The starting design is a nanobody that sits against the helices and a neighbouring strand of its target, a DUF7662 domain-containing protein from Pseudomonadota. Every structure and binding outcome here is a computer prediction, not a measurement.

Target: MREKNKMRKYAALHSHLSRRNGRPEMLTFEDIEQIIGKPLPESASKHRSFWANDNQDHHSHARAWMKAGYRVAYLDREQKVVRFERTR

Starting design: QVQLVESGGGLVQSGDSLRLSCTASGRISSFHTLGWYRQAPGKRRELVADISGRGFTDYADSVKGRFTISRDNTKDTVYLQMNSLKPEDTAVYYCNAYSLRGGKDYWGKGTQVTVSS

Predicted structure:
């Protein structure tokens, strides 16, 4: 089975960022949970590597924002805020 | 379901100002982004301006410095102040509200703005 089934958890994040059409976007972790309709895993809060711009197949969350043409440009795990910016 | 009702459109001359209003049937504070789009005949709908719940604004290059988006959460209303209007601004202007939950867009019916030279 391909990781595309896990991509469905983050499909709404992809759609949200695609709607921004390359404009910068700042989201809290709670905002992202509202978008995807599910809680983020503990690793989102515990490991900055969760937010790495890594386009490997098993990183379905990163593939969602990267396929929308974005990268994580700023992360504040204490305030639980992520800034997405257009990939150059 | 949220209903969005635009008002304030009309026929004006080049150089005039107009203020568009969009009133929502629900609380606009529940939306991530509120915005104005426009569509001229034969063209695709394009973003004019949007404003986030945190107050961050973004504008199309063609309207920067002339248009200002604002919101009043107590009146559930978003505004577009359009100054120094040009014939190129002629379009139907649509109000948009975007909900994070489910990634849903809500659209008004639009209001016509016509700018004569």
């Amino acid at each position: 089975m391909r990781e595309k089934n896990k991509m469905r958890k983050y499909a709404a994040l992809h759609s949200h960022l695609s709607r921004r059409n390359g404009r910068p976007e700042m989201l809290t972790f709670e905002d992202i949970e509202q978008i995807i309709g599910k809680p983020l895993p503990e690793s989102a809060s515990k490991h900055r590597s969760f937010w790495a711009n890594d386009n490997q197949d098993h990183h379905s969350h990163a593939r969602a924002w990267m396929k929308a043409g974005y990268r994580v440009a700023y992360l504040d795990r204490e305030q639980k805020v992520v800034r997405f910016e257009r990939t150059r | 379901q949220v209903q969005l009702v635009e008002s304030g459109g009309g026929l004006v001359q080049s150089g005039d100002s107009l203020r568009l209003s969009c009133t929502a049937s629900g609380r606009i504070s529940s939306f991530h982004t509120l915005g104005w789009y426009r569509q001229a005949p034969g063209k695709r709908r394009e973003l004019v301006a949007d404003i986030s719940g945190r107050g961050f604004t973004d504008y199309a290059d063609s309207v920067k410095g002339r248009f200002t988006i604002s919101r009043d959460n107590t009146k559930d209303t978003v505004y577009l102040q359009m100054n120094s209007l040009k014939p190129e601004d002629t379009a139907v202007y649509y109000c948009n509200a975007y909900s994070l939950r489910g990634g849903k867009d809500y659209w008004g019916k639009g209001t016509q703005v016509t700018v004569s030279s």

Residues are numbered sequentially along each chain, not by an antibody scheme. In the binder's CDR2, D50 forms salt bridges with target R20 and R23, D58 with target R23, and R54 with target D31. Framework L47 also rests on target R23, and H32 in CDR1 hydrogen-bonds to target E25. In CDR3, Y98 lies against target H16 and R19 and hydrogen-bonds to the histidine, while L100 covers target D31 and I35. Binder N96 and D105 hold target R19 by a hydrogen bond and a salt bridge, respectively. Each variant makes substitutions in the working design, the best binder so far.

D50→P/L100→V is predicted to bind far worse, and no reliable pose emerges. Proline cannot pair with target R20 and R23, and valine has less reach toward target D31 and I35. Either loss could be responsible.

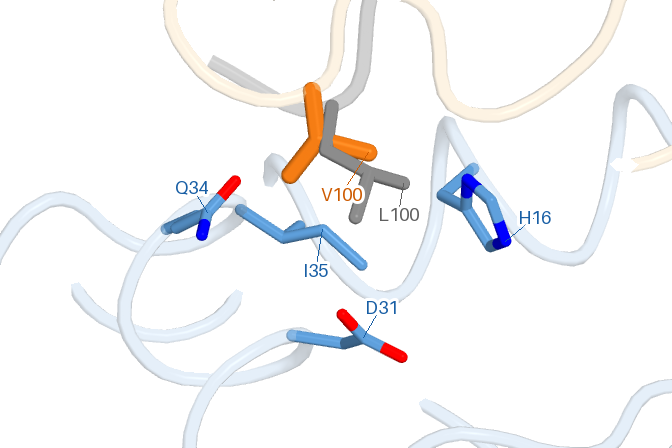
L100→V overlaid on the earlier pose near target H16, D31, Q34 and I35, with the old side chain gray, the new one orange and target residues blue. Only one of the repeated predictions is pictured each time, with dashes for its possible hydrogen bonds; some don't hold up in repeat predictions, and the text doesn't count them.

D58→R is predicted to destabilize the complex greatly. The binder's placement becomes uncertain, plausibly because a positive charge now faces target R23 where there was a salt bridge.

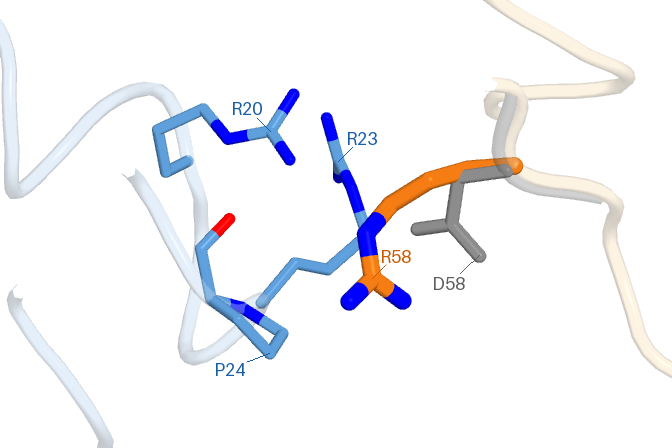
D58→R overlaid on the earlier pose, with target R20, R23 and P24.

With R54→Y/L100→G, predicted binding is far worse. Tyrosine lacks the charge that pairs with target D31, and glycine has no side chain to lay over target I35. The pose is unresolved, and the two effects cannot be separated.

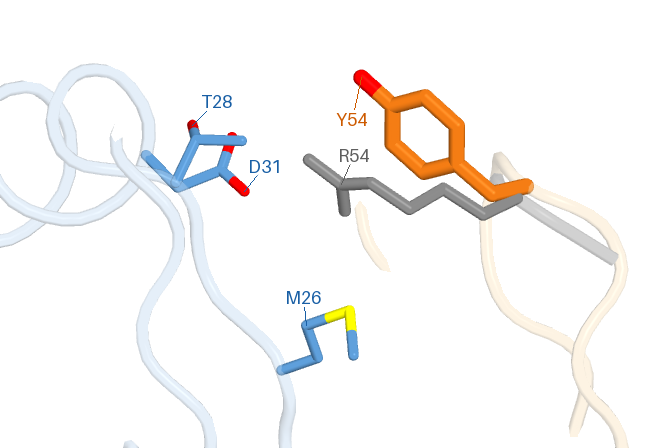
R54→Y overlaid on the earlier pose, with target M26, T28 and D31.

G102→I, in CDR3, is predicted to bind far worse. The glycine has no lasting contact with the target, so contacts do not explain why the variant fails to settle. The loop may need a backbone shape that isoleucine resists.

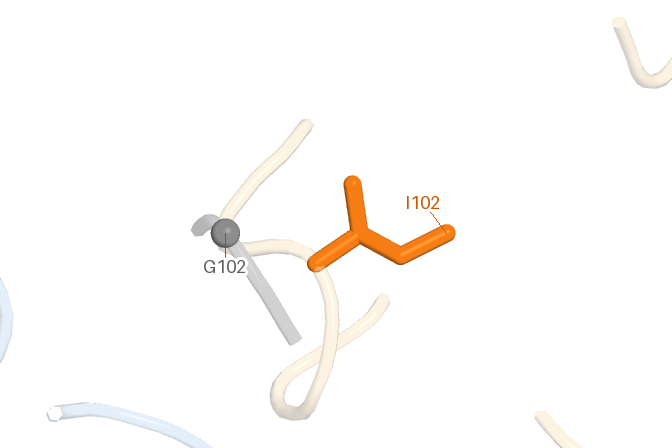
G102→I overlaid on the earlier pose, with no target residue close enough to draw.

Y98→T is predicted to destabilize the complex. No dependable pose remains, and threonine is probably too short to replace the ring against target H16 and R19.

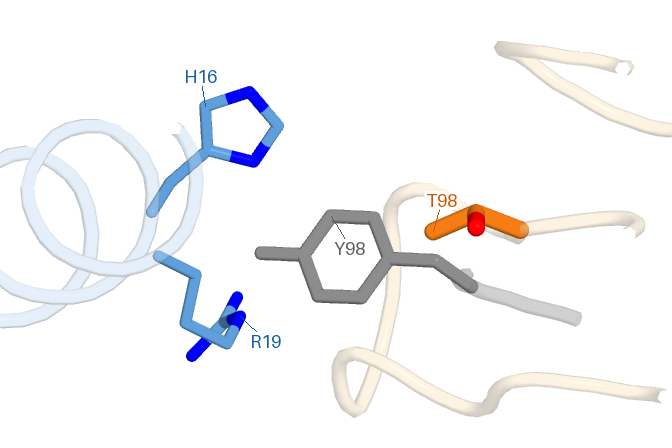
Y98→T beside target H16 and R19.

D50→E is predicted to bind better and becomes part of the working design. Glutamate keeps both salt bridges, to target R20 and R23, and its extra methylene may let it meet them at a more comfortable distance. In this design, binder D58 only grazes target R23.

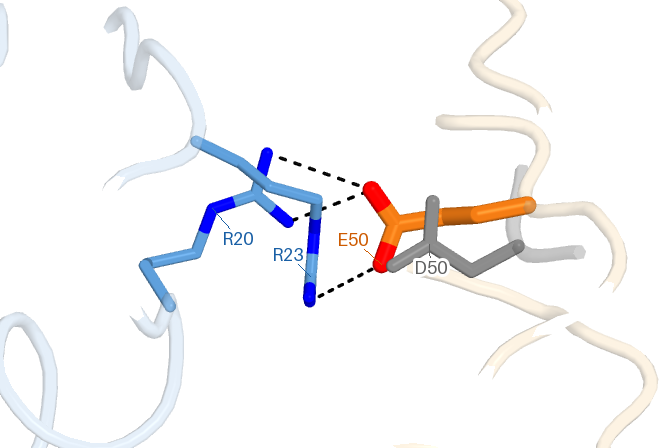
D50→E beside target R20 and R23.

For T33→D, in CDR1, the prediction is a much less stable complex. Threonine only brushes target R19 and R20, whereas aspartate gains a salt bridge with R19, so the contacts do not account for the result. Stripping water from another carboxylate may cost more than the new pairing returns.

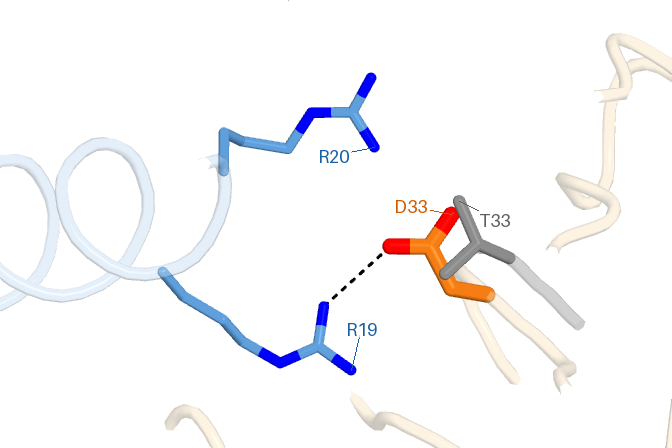
T33→D beside target R19 and R20.

H32→R/S52→V is predicted to bind worse. Arginine trades the hydrogen bond to target E25 for salt bridges with target E25 and D31 and a hydrogen bond to the backbone of target M26. Valine skims target R20 and E25, where serine had no regular partner. The added contacts leave the decline unexplained, and neither substitution can be singled out.

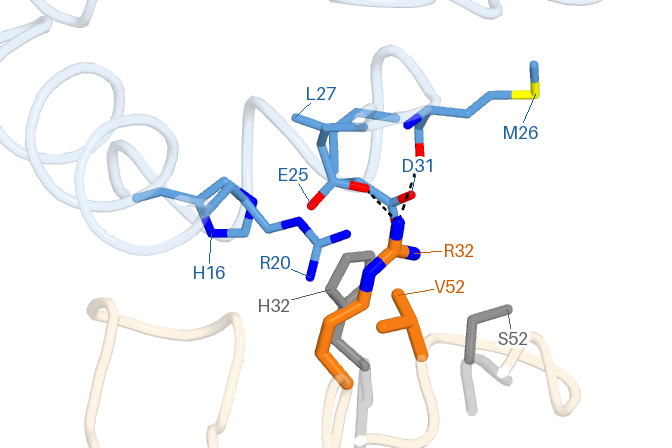
H32→R/S52→V among target H16, R20, E25, M26, L27 and D31.

R54→G is predicted to destabilize the complex severely, leaving no clear binding mode. Here position 54 changes alone, which suggests that its salt bridge to target D31 matters, although glycine may also loosen CDR2.

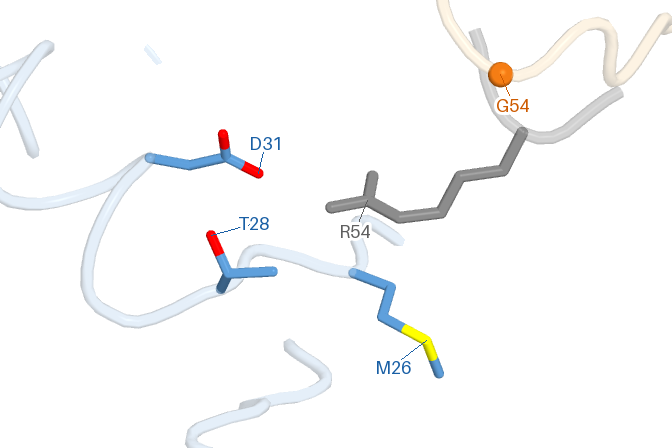
R54→G beside target M26, T28 and D31.

The variant T33→D/S99→G is predicted to bind far worse and has no trustworthy pose. Binder S99 makes no consistent target contact, and replacing it with glycine does not rescue the aspartate, which was already unfavorable alone.

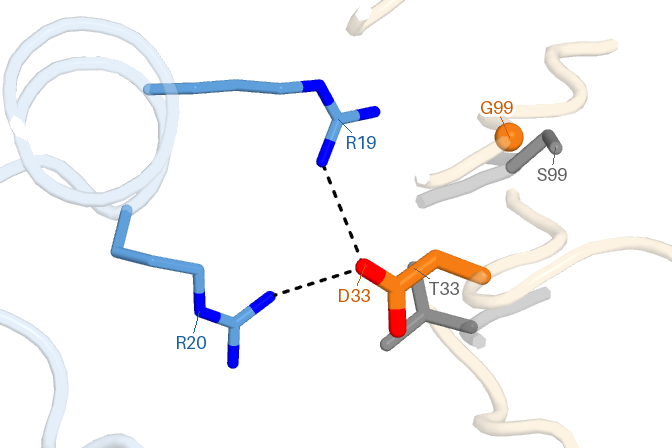
T33→D/S99→G with target R19 and R20.

Y98→V lowers the predicted stability of the complex. Valine keeps none of the tyrosine's contacts with target H16 and R19, and binder N96 also loses its hydrogen bond to R19. The ring may help hold that arginine in place for its other partners.

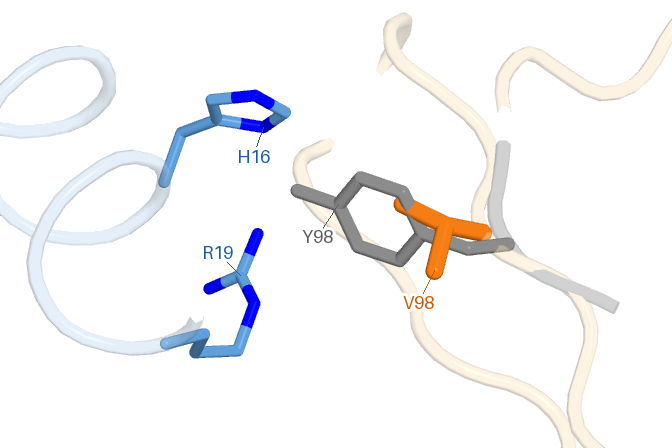
Y98→V beside target H16 and R19.

Y98→T, now made alongside E50, is predicted to bind far worse. The pose is again uncertain. A hydroxyl on a short side chain seems no substitute for one on an aromatic ring that reaches target H16.

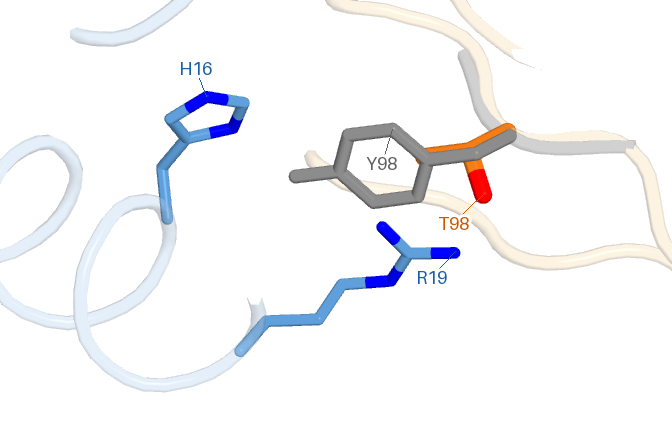
Y98→T overlaid on the earlier pose, with target H16 and R19.

R101→Y, in CDR3, is predicted to destabilize the complex greatly. The arginine makes only glancing contact with target Q34, too little to explain why the variant loses a defined pose. An effect on loop shape or charge is possible.

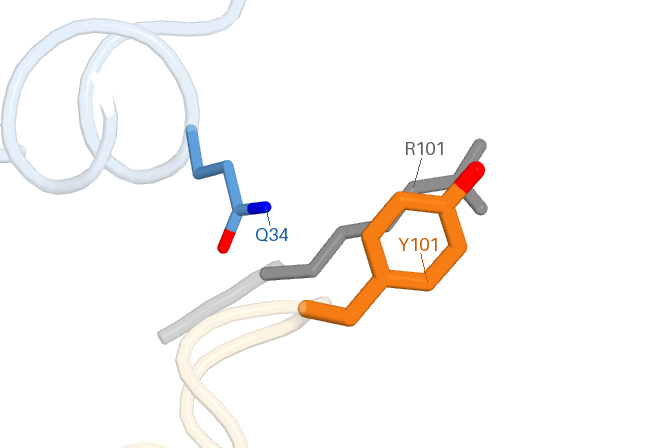
R101→Y beside target Q34.

With D58→Q/L100→N, the binder is predicted to bind far worse and cannot be placed reliably. Glutamine removes a charge that now hardly meets target R23, while asparagine puts a polar amide where leucine covered target D31 and I35. Lost nonpolar packing is a reasonable guess, but this pair does not isolate it.

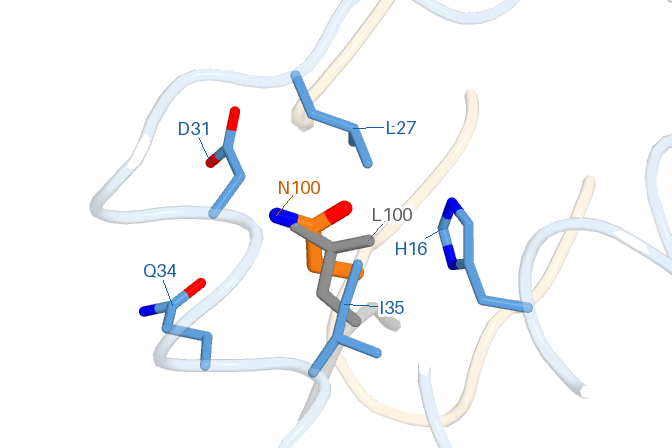
L100→N among target H16, L27, D31, Q34 and I35.

E50→K gives a far less stable predicted complex, with no settled pose. Lysine brings a positive charge to target R20 and R23, presumably turning two salt bridges into repulsion.

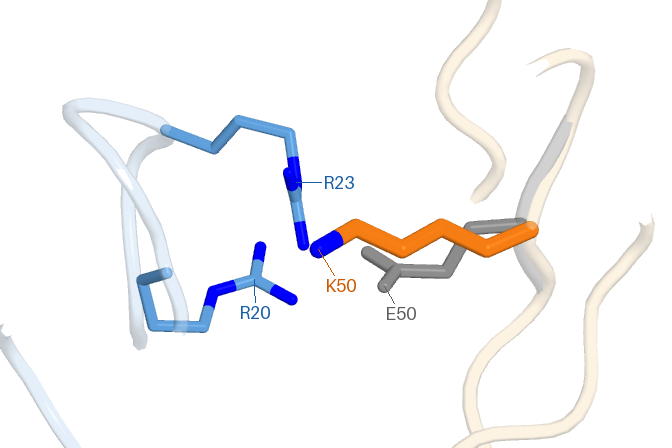
E50→K overlaid on the earlier pose, with target R20 and R23.

H32→A/Y98→W is predicted to bind far worse, and its orientation on the target is unclear. Alanine cannot make the side-chain hydrogen bond to target E25. Tryptophan is aromatic, but it is bulkier than tyrosine and has no hydroxyl to offer target H16. Either change, or both, may contribute.

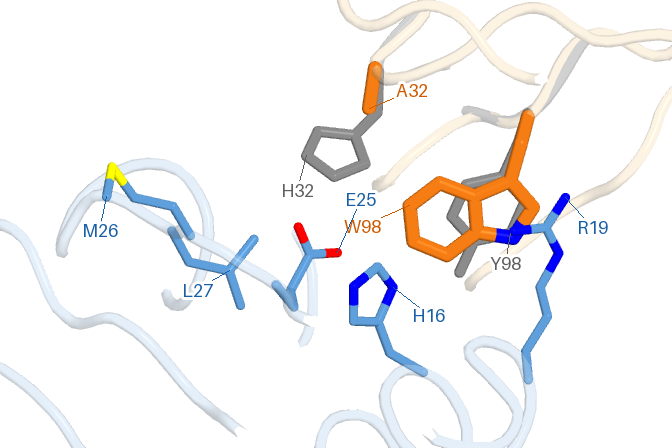
H32→A/Y98→W overlaid on the earlier pose, with target H16, R19, E25, M26 and L27.

D58→W/G103→L is predicted to bind far better, and both substitutions join the working design. Tryptophan lies against target R23, which the aspartate scarcely reached, and a broad aromatic ring suits arginine's flat, charged end. Leucine nestles against target A12, H16 and I35, where glycine had no stable contact. The added packing appears to outweigh the loss of binder N96's hydrogen bond to target R19, though the gain cannot be assigned to either substitution alone.

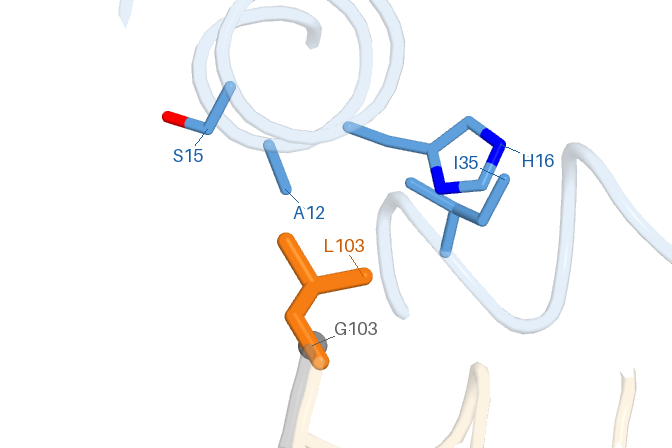
G103→L among target A12, S15, H16 and I35.

The best design overall is D50→E/D58→W/G103→L. It is predicted to bind far better than the starting design, and its interface is modelled with confidence. Binder F56 now rests on target M26, and binder L100 extends its packing to target Q34.

Final design: QVQLVESGGGLVQSGDSLRLSCTASGRISSFHTLGWYRQAPGKRRELVAEISGRGFTWYADSVKGRFTISRDNTKDTVYLQMNSLKPEDTAVYYCNAYSLRGLKDYWGKGTQVTVSS

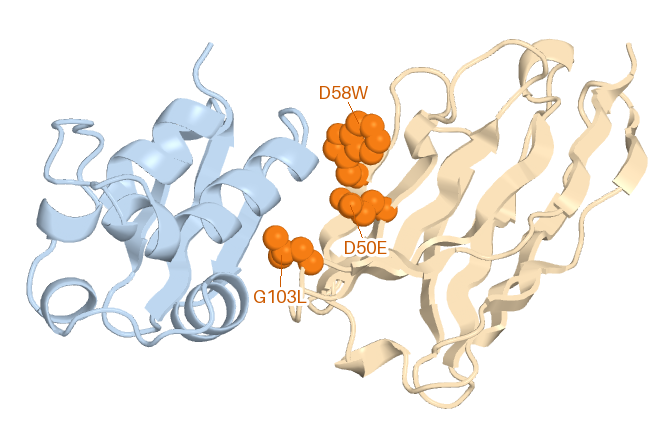
The whole final complex, with the target pale blue, the binder pale orange, and the side chains from D50→E/D58→W/G103→L as orange spheres.

Against this target, the predictions favor a binder that combines matched charges with close packing. In CDR2 they favor an acid at 50 facing target R20 and R23, preferably glutamate, and arginine at 54 facing target D31. In CDR3 they favor tyrosine at 98 against target H16 and R19. Tryptophan at 58 and leucine at 103 are favored as a pair, covering target R23 and the helical patch of A12, H16 and I35. Binder H32 and L100 look worth keeping, although they were only changed alongside other positions, while the contacts of binder L47 and D105 persist but are untested.

The predictions disfavor positive charge at binder positions 50 and 58, short side chains at 98, aspartate at 33, and the substitutions R101→Y and G102→I, even though those two loop positions make little or no target contact. An extra salt bridge in a model is not, by itself, a reason to expect better binding.